The target is a DUF2249 domain-containing protein from Emticicia, possibly a single domain of it. The site spans a helical stretch, several strands and neighbouring loops.

Target sequence: MTTQQVDNILEKLGDTALLDNFTAVLHEGDLLHILYPTFTLLHYETLIEFCAEEELFFYSANNKGSFQLTLLNDPVYDGE

Starting antibody Fv: VH: QVQLQQSGAELVRPGTSVKISCKASGYTSSSYGMGWVKQRPGHGLEWIGDILPVVGTTNYNEKFKGKATLTADTSSSTAYMQLSSLTSEDSAVYFCATHNMVTSYWGQGTTLTVSS VL: DIQMTQSSSSFSVSLGDRTTITCKASEDIFDWLAWFQQKPGNAPRLLISGASNLETGVPSRFSGSGSGKDYTLSITSLQTEDVATYYCQQYFSTTFTFGGGTKLEIK

Structure prediction before any mutation:
């Protein structure tokens, strides 16, 4: 992801519940991470709708007790 | 290299408002947050809140809700903190700092003196 | 809010000695802990992130350890430039909080 693509995604996220109760946003190459101390059902429902509308993919991980959401454009992703 | 330049010292009367600025340079991304910290002698460091400038989304320490208002202007790479209804308890040094998981870069501080 | 407690407000230590500064969280913070150094008239300086990750340019005599609620900053072979106030900070929750600070002084 470019800096401009990240900014565009964040601007669109600002209209959604996904930018409620997060602790950090991290851009690493093609990946955009958002960290949450608690990930709610509202977050999850919003995520599904957002990614479908924006044609984004996502995955998640536990990062030391925080929920780490990762957004990306291209699903060509070997060795997850 | 990220550099944060804060506005100069302020001497103000109780009951007024003040707006402190923090201009960032050396950024190429607006995904970084900007945090604000209060320091009074004998009281250590207090986190006031943070803002994600690209969106304007804010998180406030409950203690500072109604006291502090955080804003940002991405076109000038400048974040702002307004403090309202000033009292002598608001006399402090205020820092802006980058907020990207942890606070790595800090402004030089802005001294606010509320004289009664 | 998660409260951060530094039980000692000041220490007097001799040059070259090893010293430790402790920090206790009111709940588990899962190593989401930073240590800062501050000298009078200056902004705080990040020393340690993630409880134990030494920041670039910080001397190797500084180290961090701990887990859960209990965390420690260690300084081996104390130097004159290490005279400062040290703060811990948690960044696990959405409201970050600092410890009250520990001032190191030379005997």
């Amino acid at each position: 992801m470019t800096t401009q693509q990240v900014d565009n995604i964040l601007e669109k996220l600002g209209d959604t519940a996904l930018l409620d109760n997060f602790t950090a946003v991290l851009h690493e190459g093609d990946l955009l991470h958002i960290l949450y101390p608690t990930f709610t059902l509202l977050h999850y429902e919003t995520l599904i709708e957002f990614c479908a509308e924006e044609e984004l993919f996502f995955y998640s991980a536990n990062n030391k007790g925080s929920f780490q959401l990762t957004l990306l454009n291209d699903p060509v992703y070997d060795g997850e | 290299q990220v550099q944060l330049q804060q506005s100069g010292a302020e001497l103000v009367r109780p009951g007024t408002s003040v707006k402190i600025s923090c201009k960032a340079s050396g950024y190429t991304s607006s995904s970084y947050g900007m945090g604000w910290v209060k320091q009074r002698p004998g009281h250590g460091l207090e986190w006031i809140g943070d803002i994600l400038p690209v969106v304007g989304t804010t998180n406030y320490n409950e203690k500072f809700k109604g006291k502090a208002t955080l804003t940002a202007d991405t076109s000038s790479s400048t974040a702002y903190m307004q403090l309202s209804s000033l009292t002598s308890e608001d006399s402090a040094v205020y820092f802006c700092a980058t907020h990207n998981m942890v606070t790595s870069y800090w402004g030089q501080g802005t001294t606010l003196t509320v004289s009664s | 809010d998660i409260q951060m407690t530094q039980s000692s407000s000041s220490f007097s230590v001799s040059l070259g000695d090893r010293t430790t500064i402790t920090c206790k969280a009111s709940e588990d913070i899962f190593d989401w802990l930073a240590w800062f150094q501050q000298k009078p008239g200056n902004a705080p300086r990040l020393l340690i992130s993630g409880a134990s990750n030494l920041e670039t340019g910080v001397p190797s005599r500084f180290s961090g350890s701990g887990s859960g609620k209990d965390y420690t900053l260690s300084i081996t072979s104390l130097q004159t430039e290490d005279v400062a106030t040290y703060y811990c900070q948690q960044y696990f929750s959405t409201t970050f909080t600092f410890g009250g600070g520990t001032k190191l002084e030379i005997k």

On the target, D7 and L10 are helical, T23 to H27 and L35 lie in strands, and L19, F22, P37 and K64 sit in loops. Numbering runs sequentially along each chain, not by an antibody scheme. Every structure and outcome here is computed, and none is measured. Each candidate is made from, and compared with, the parent sequence, meaning the best design so far.

## Candidate 1: heavy-chain V102I

V102, in CDR-H3, has no lasting contact with the target. Computed binding goes down with isoleucine. The larger side chain finds no steady partner either, so the contacts do not explain the loss.

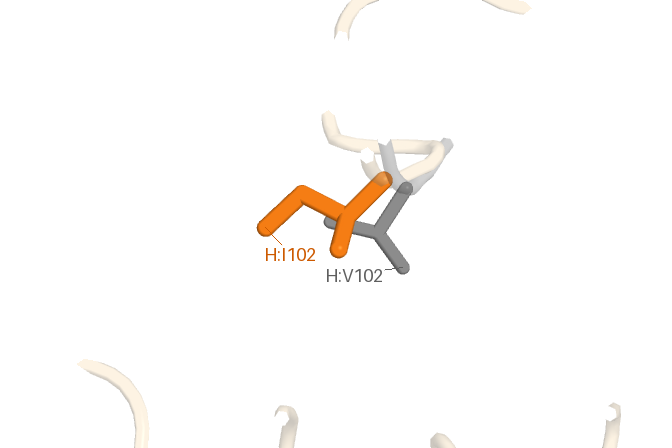
Heavy-chain V102I, with the old side chain gray and the new one orange; target residues, blue in other close-ups, are too distant to appear. Dashes in these pictures mark polar contacts in a single prediction; the discussion ignores those that don't recur across predictions.

## Candidate 2: light-chain D31V

D31, in CDR-L1, just brushes target K64. Valine sends computed binding sharply down, and the antibody can no longer be placed reliably. Losing a negative charge near the lysine is a plausible cause.

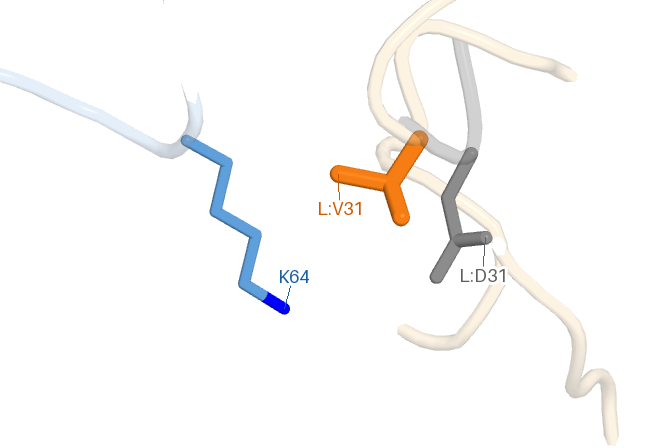
Light-chain D31V beside target K64.

## Candidate 3: light-chain D31N

The same aspartate near target K64 becomes an amide of similar size. Computed binding again falls steeply, with no dependable binding geometry. Since asparagine keeps the shape and polarity, the charge is probably what matters.

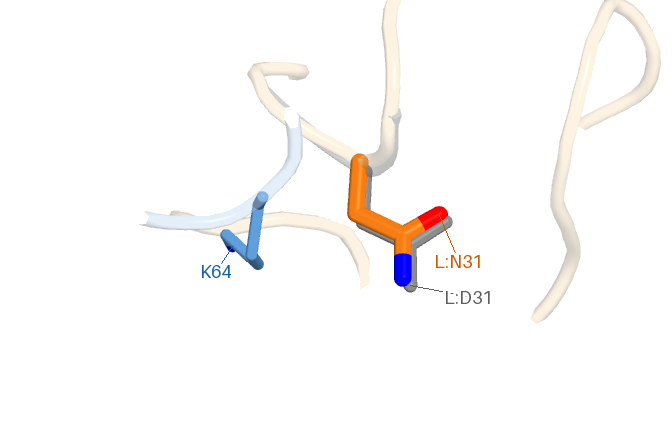
Light-chain D31N, overlaid on the parent's pose, with target K64.

## Candidate 4: light-chain F30V

F30, in CDR-L1, rests against target K64. With valine, computed binding goes far down and the complex is uncertain. A short, branched side chain probably cannot cover the lysine's hydrocarbon stem as a ring does.

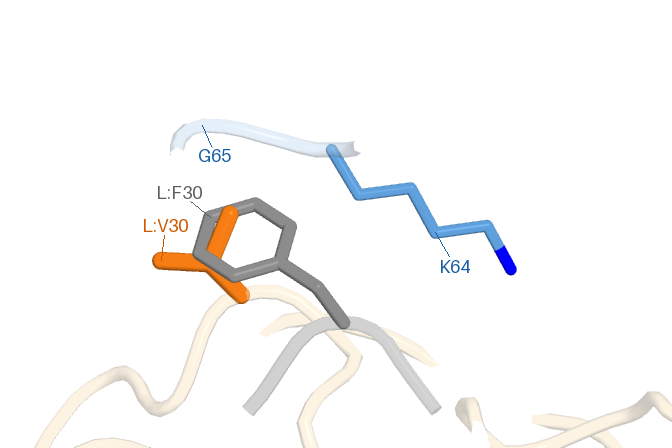
Light-chain F30V with target K64 and G65.

## Candidate 5: heavy-chain T57S + heavy-chain T103S + light-chain F30Y

T57 (CDR-H2) grazes target L19 and F22, T103 (CDR-H3) has no steady contact, and F30 lies against target K64. Computed binding is essentially unchanged, so the starting design remains the parent sequence.

Light-chain Y30 still covers the lysine, suggesting that either ring can serve. Heavy-chain S57 grazes only target L19, and S103 remains without a partner. Opposing effects could be hidden in the combination.

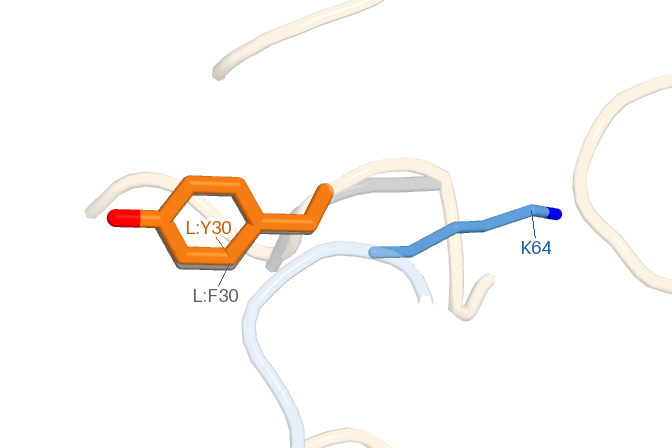
Light-chain F30Y next to target K64.

## Candidate 6: heavy-chain N100D

N100, in CDR-H3, lightly touches target V25 and L26. Computed binding goes up, and N100D enters the parent sequence. The aspartate also brushes target A24, but such faint contacts with nonpolar residues do not explain the gain. It may help set the loop's shape.

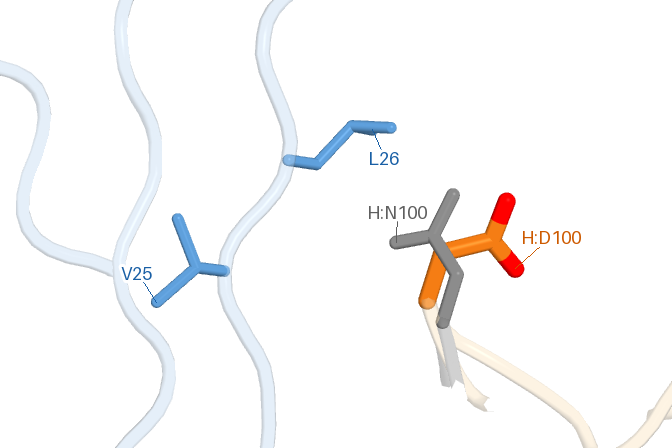
Heavy-chain N100D with target V25 and L26.

## Candidate 7: heavy-chain T57S

In the new parent sequence, T57 sits against target F22. Serine alone takes computed binding down. It only grazes target L19, although heavy-chain M101 gains packing against target A24. The threonine's methyl group probably helps cover the phenylalanine.

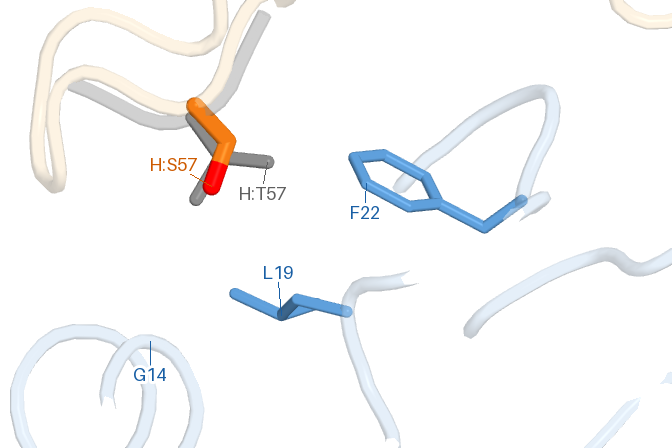
Heavy-chain T57S with target G14, L19 and F22.

## Candidate 8: heavy-chain L52I

L52, in CDR-H2, also leans on target F22. The mutation brings a large drop in computed binding and leaves no trustworthy pose. Isoleucine is the same size but branches nearer the backbone, so shape appears to count beyond hydrophobicity.

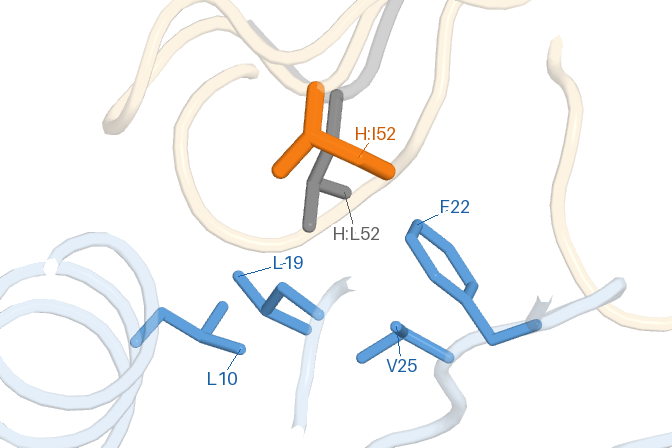
Heavy-chain L52I among target L10, L19, F22 and V25.

## Candidate 9: heavy-chain H99Y

H99, in CDR-H3, hydrogen-bonds to the backbone of target T23. Computed binding goes far down with tyrosine, and the antibody's placement becomes unclear. The longer side chain probably cannot make the same bond without crowding the strand.

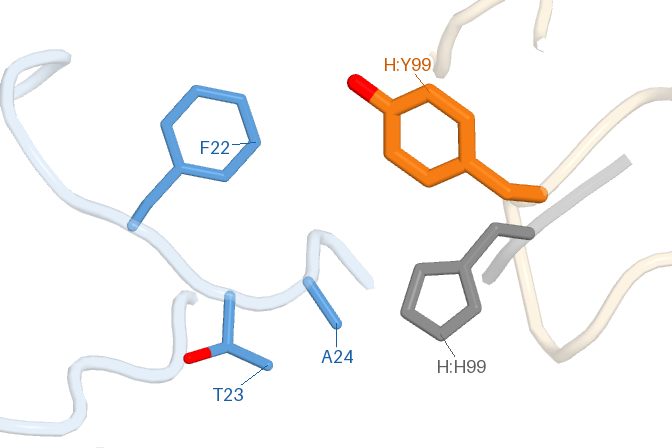
Heavy-chain H99Y facing target F22, T23 and A24.

## Candidate 10: light-chain F30G + G50F + F96Y

F30 covers target K64, G50 (CDR-L2) just reaches that lysine, and F96 (CDR-L3) brushes target T23. Computed binding drops heavily, and no reliable complex emerges. Removing one ring beside the lysine and inserting another where glycine leaves room could both hurt, but no mutation is isolated here.

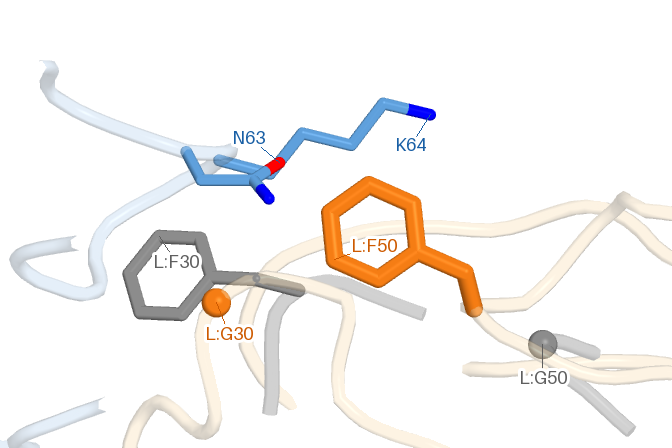
Light-chain G50F and F30G around target N63 and K64.

## Candidate 11: heavy-chain V55S

V55, in CDR-H2, nestles against target L10 and L19. Computed binding rises with serine, and V55S is carried forward. The new residue lightly touches target L10, E11, G14 and L19. A small polar group may fit better beside the helix and its glutamate, despite the lost hydrophobic packing.

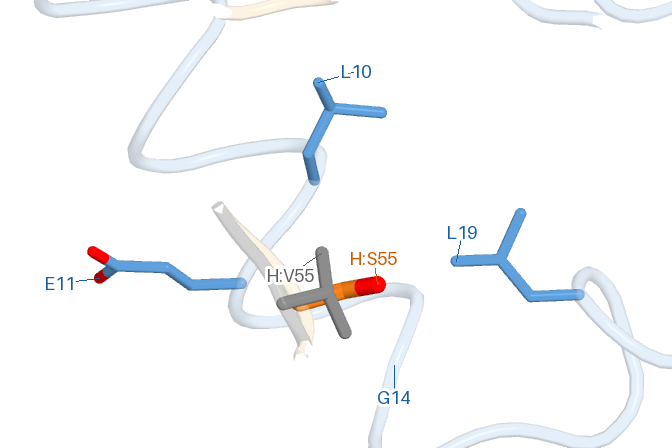
Heavy-chain V55S with target L10, E11, G14 and L19.

## Candidate 12: heavy-chain S29W + S31A + T57S

In CDR-H1, S29 grazes target H27 and S31 hydrogen-bonds to that residue's backbone, while T57 in CDR-H2 contacts target F22. Together the mutations push computed binding far down.

W29 finds no steady partner, A31 only brushes target V25 and H27, and S57 only brushes target G14 and L19. Heavy-chain V54 also loses its packing against target L10. The missing hydrogen bond may add to the cost of T57S seen in candidate 7.

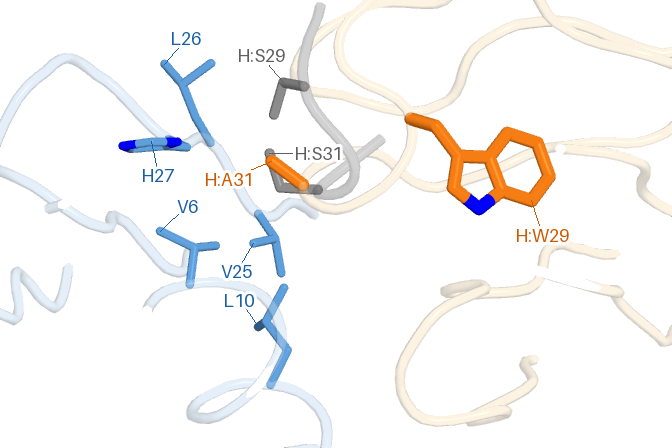
Heavy-chain S31A and S29W with target V6, L10, V25, L26 and H27.

## Candidate 13: heavy-chain S29I + light-chain D31S + light-chain T94N

S29 and D31 lightly touch target H27 and K64, respectively, and T94 (CDR-L3) rests on target N21 and P37. Computed binding falls sharply, with no credible pose. This fits the earlier losses on removing the charge of light-chain D31, though the other mutations may contribute.

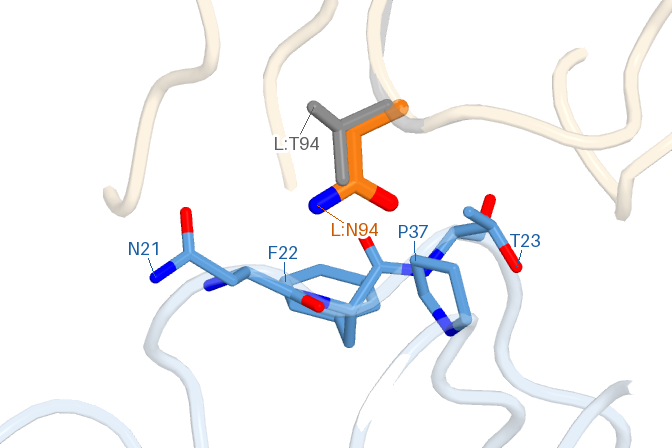
Light-chain T94N, overlaid on the parent's pose, with target N21, F22, T23 and P37.

## Candidate 14: heavy-chain G33S + light-chain D31E + light-chain Y91R

Neither G33 (CDR-H1) nor Y91 (CDR-L3) holds a steady contact, and D31 brushes target K64. Computed binding goes up, and all three mutations join the parent sequence.

S33, E31 and R91 lightly touch target F22, K64 and T23, respectively. Elsewhere, heavy-chain S31, M101 and V102 gain packing against target H27, A24 and L26, in that order. Glutamate preserves the negative charge, and the heavy chain may settle more closely on the strand, but no single mutation can be credited.

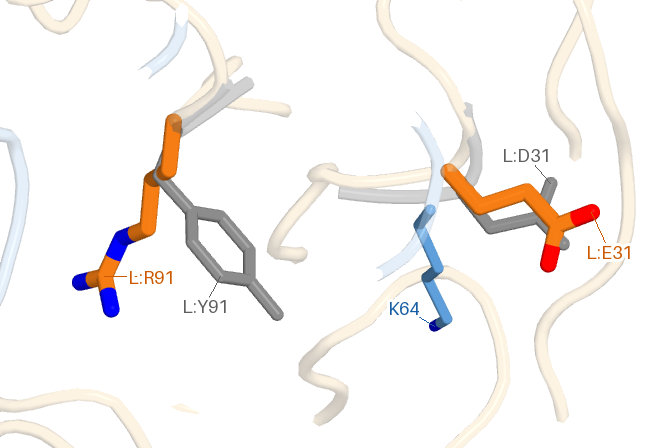
Light-chain D31E and Y91R, with target K64.

## Candidate 15: heavy-chain T57L

T57 now lies against both target L19 and F22. Leucine drives computed binding far down. It keeps the contact with target F22, but the antibody shifts: heavy-chain H99 loses its bond to target T23, and light-chain F30 no longer packs against target K64. The extra bulk probably displaces the wider interface.

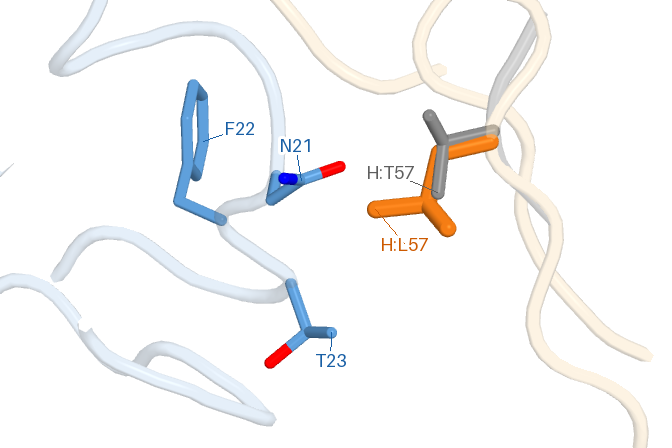
Heavy-chain T57L, with the parent overlaid on the new pose, near target N21, F22 and T23.

## What the predictions favor

The best design is candidate 14, whose computed binding is far above that of the start. It carries heavy-chain G33S + V55S + N100D and light-chain D31E + Y91R, and its interface is predicted with confidence.

Final sequence: VH: QVQLQQSGAELVRPGTSVKISCKASGYTSSSYSMGWVKQRPGHGLEWIGDILPVSGTTNYNEKFKGKATLTADTSSSTAYMQLSSLTSEDSAVYFCATHDMVTSYWGQGTTLTVSS VL: DIQMTQSSSSFSVSLGDRTTITCKASEDIFEWLAWFQQKPGNAPRLLISGASNLETGVPSRFSGSGSGKDYTLSITSLQTEDVATYYCQQRFSTTFTFGGGTKLEIK

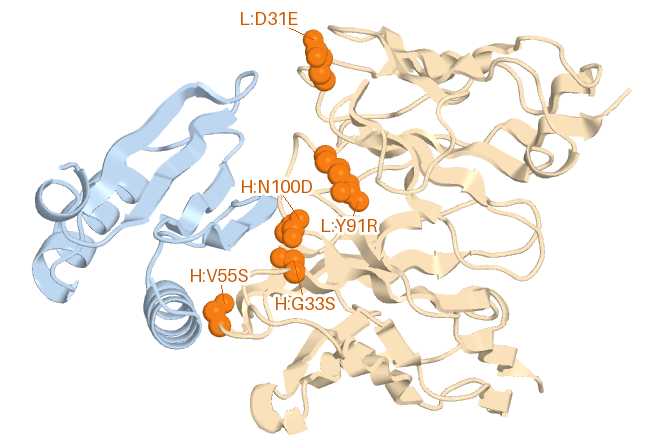
The final complex, with the target pale blue, the antibody pale orange and side chains that differ from the start as orange spheres.

Along the target's strands, the predictions favor a histidine at heavy-chain 99, bonded to the backbone of target T23. Heavy-chain M101, never varied, supplies a flexible nonpolar side chain against target A24, L26, L35 and Q68, and pairs its backbone with target V25. Heavy-chain 100 does better as aspartate than asparagine.

Target F22 is best served by heavy-chain L52 and T57, and both a smaller and a larger residue at 57 lower computed binding when tried alone. At the helix, heavy-chain S30 hydrogen-bonds to target D7, heavy-chain V54 covers target D7 and L10, and serine is preferred to valine at heavy-chain 55.

Around target K64, the favored light chain has an aromatic ring at 30 and an acidic residue at 31. It also retains W32 and G50, which both hydrogen-bond to that lysine. Light-chain F92, T94 and F96 extend the packing over target N21, T23 and P37.

The predictions argue against removing the ring or charge beside target K64, moving the branch point of heavy-chain L52, or adding bulk at heavy-chain 57, 99 or 102.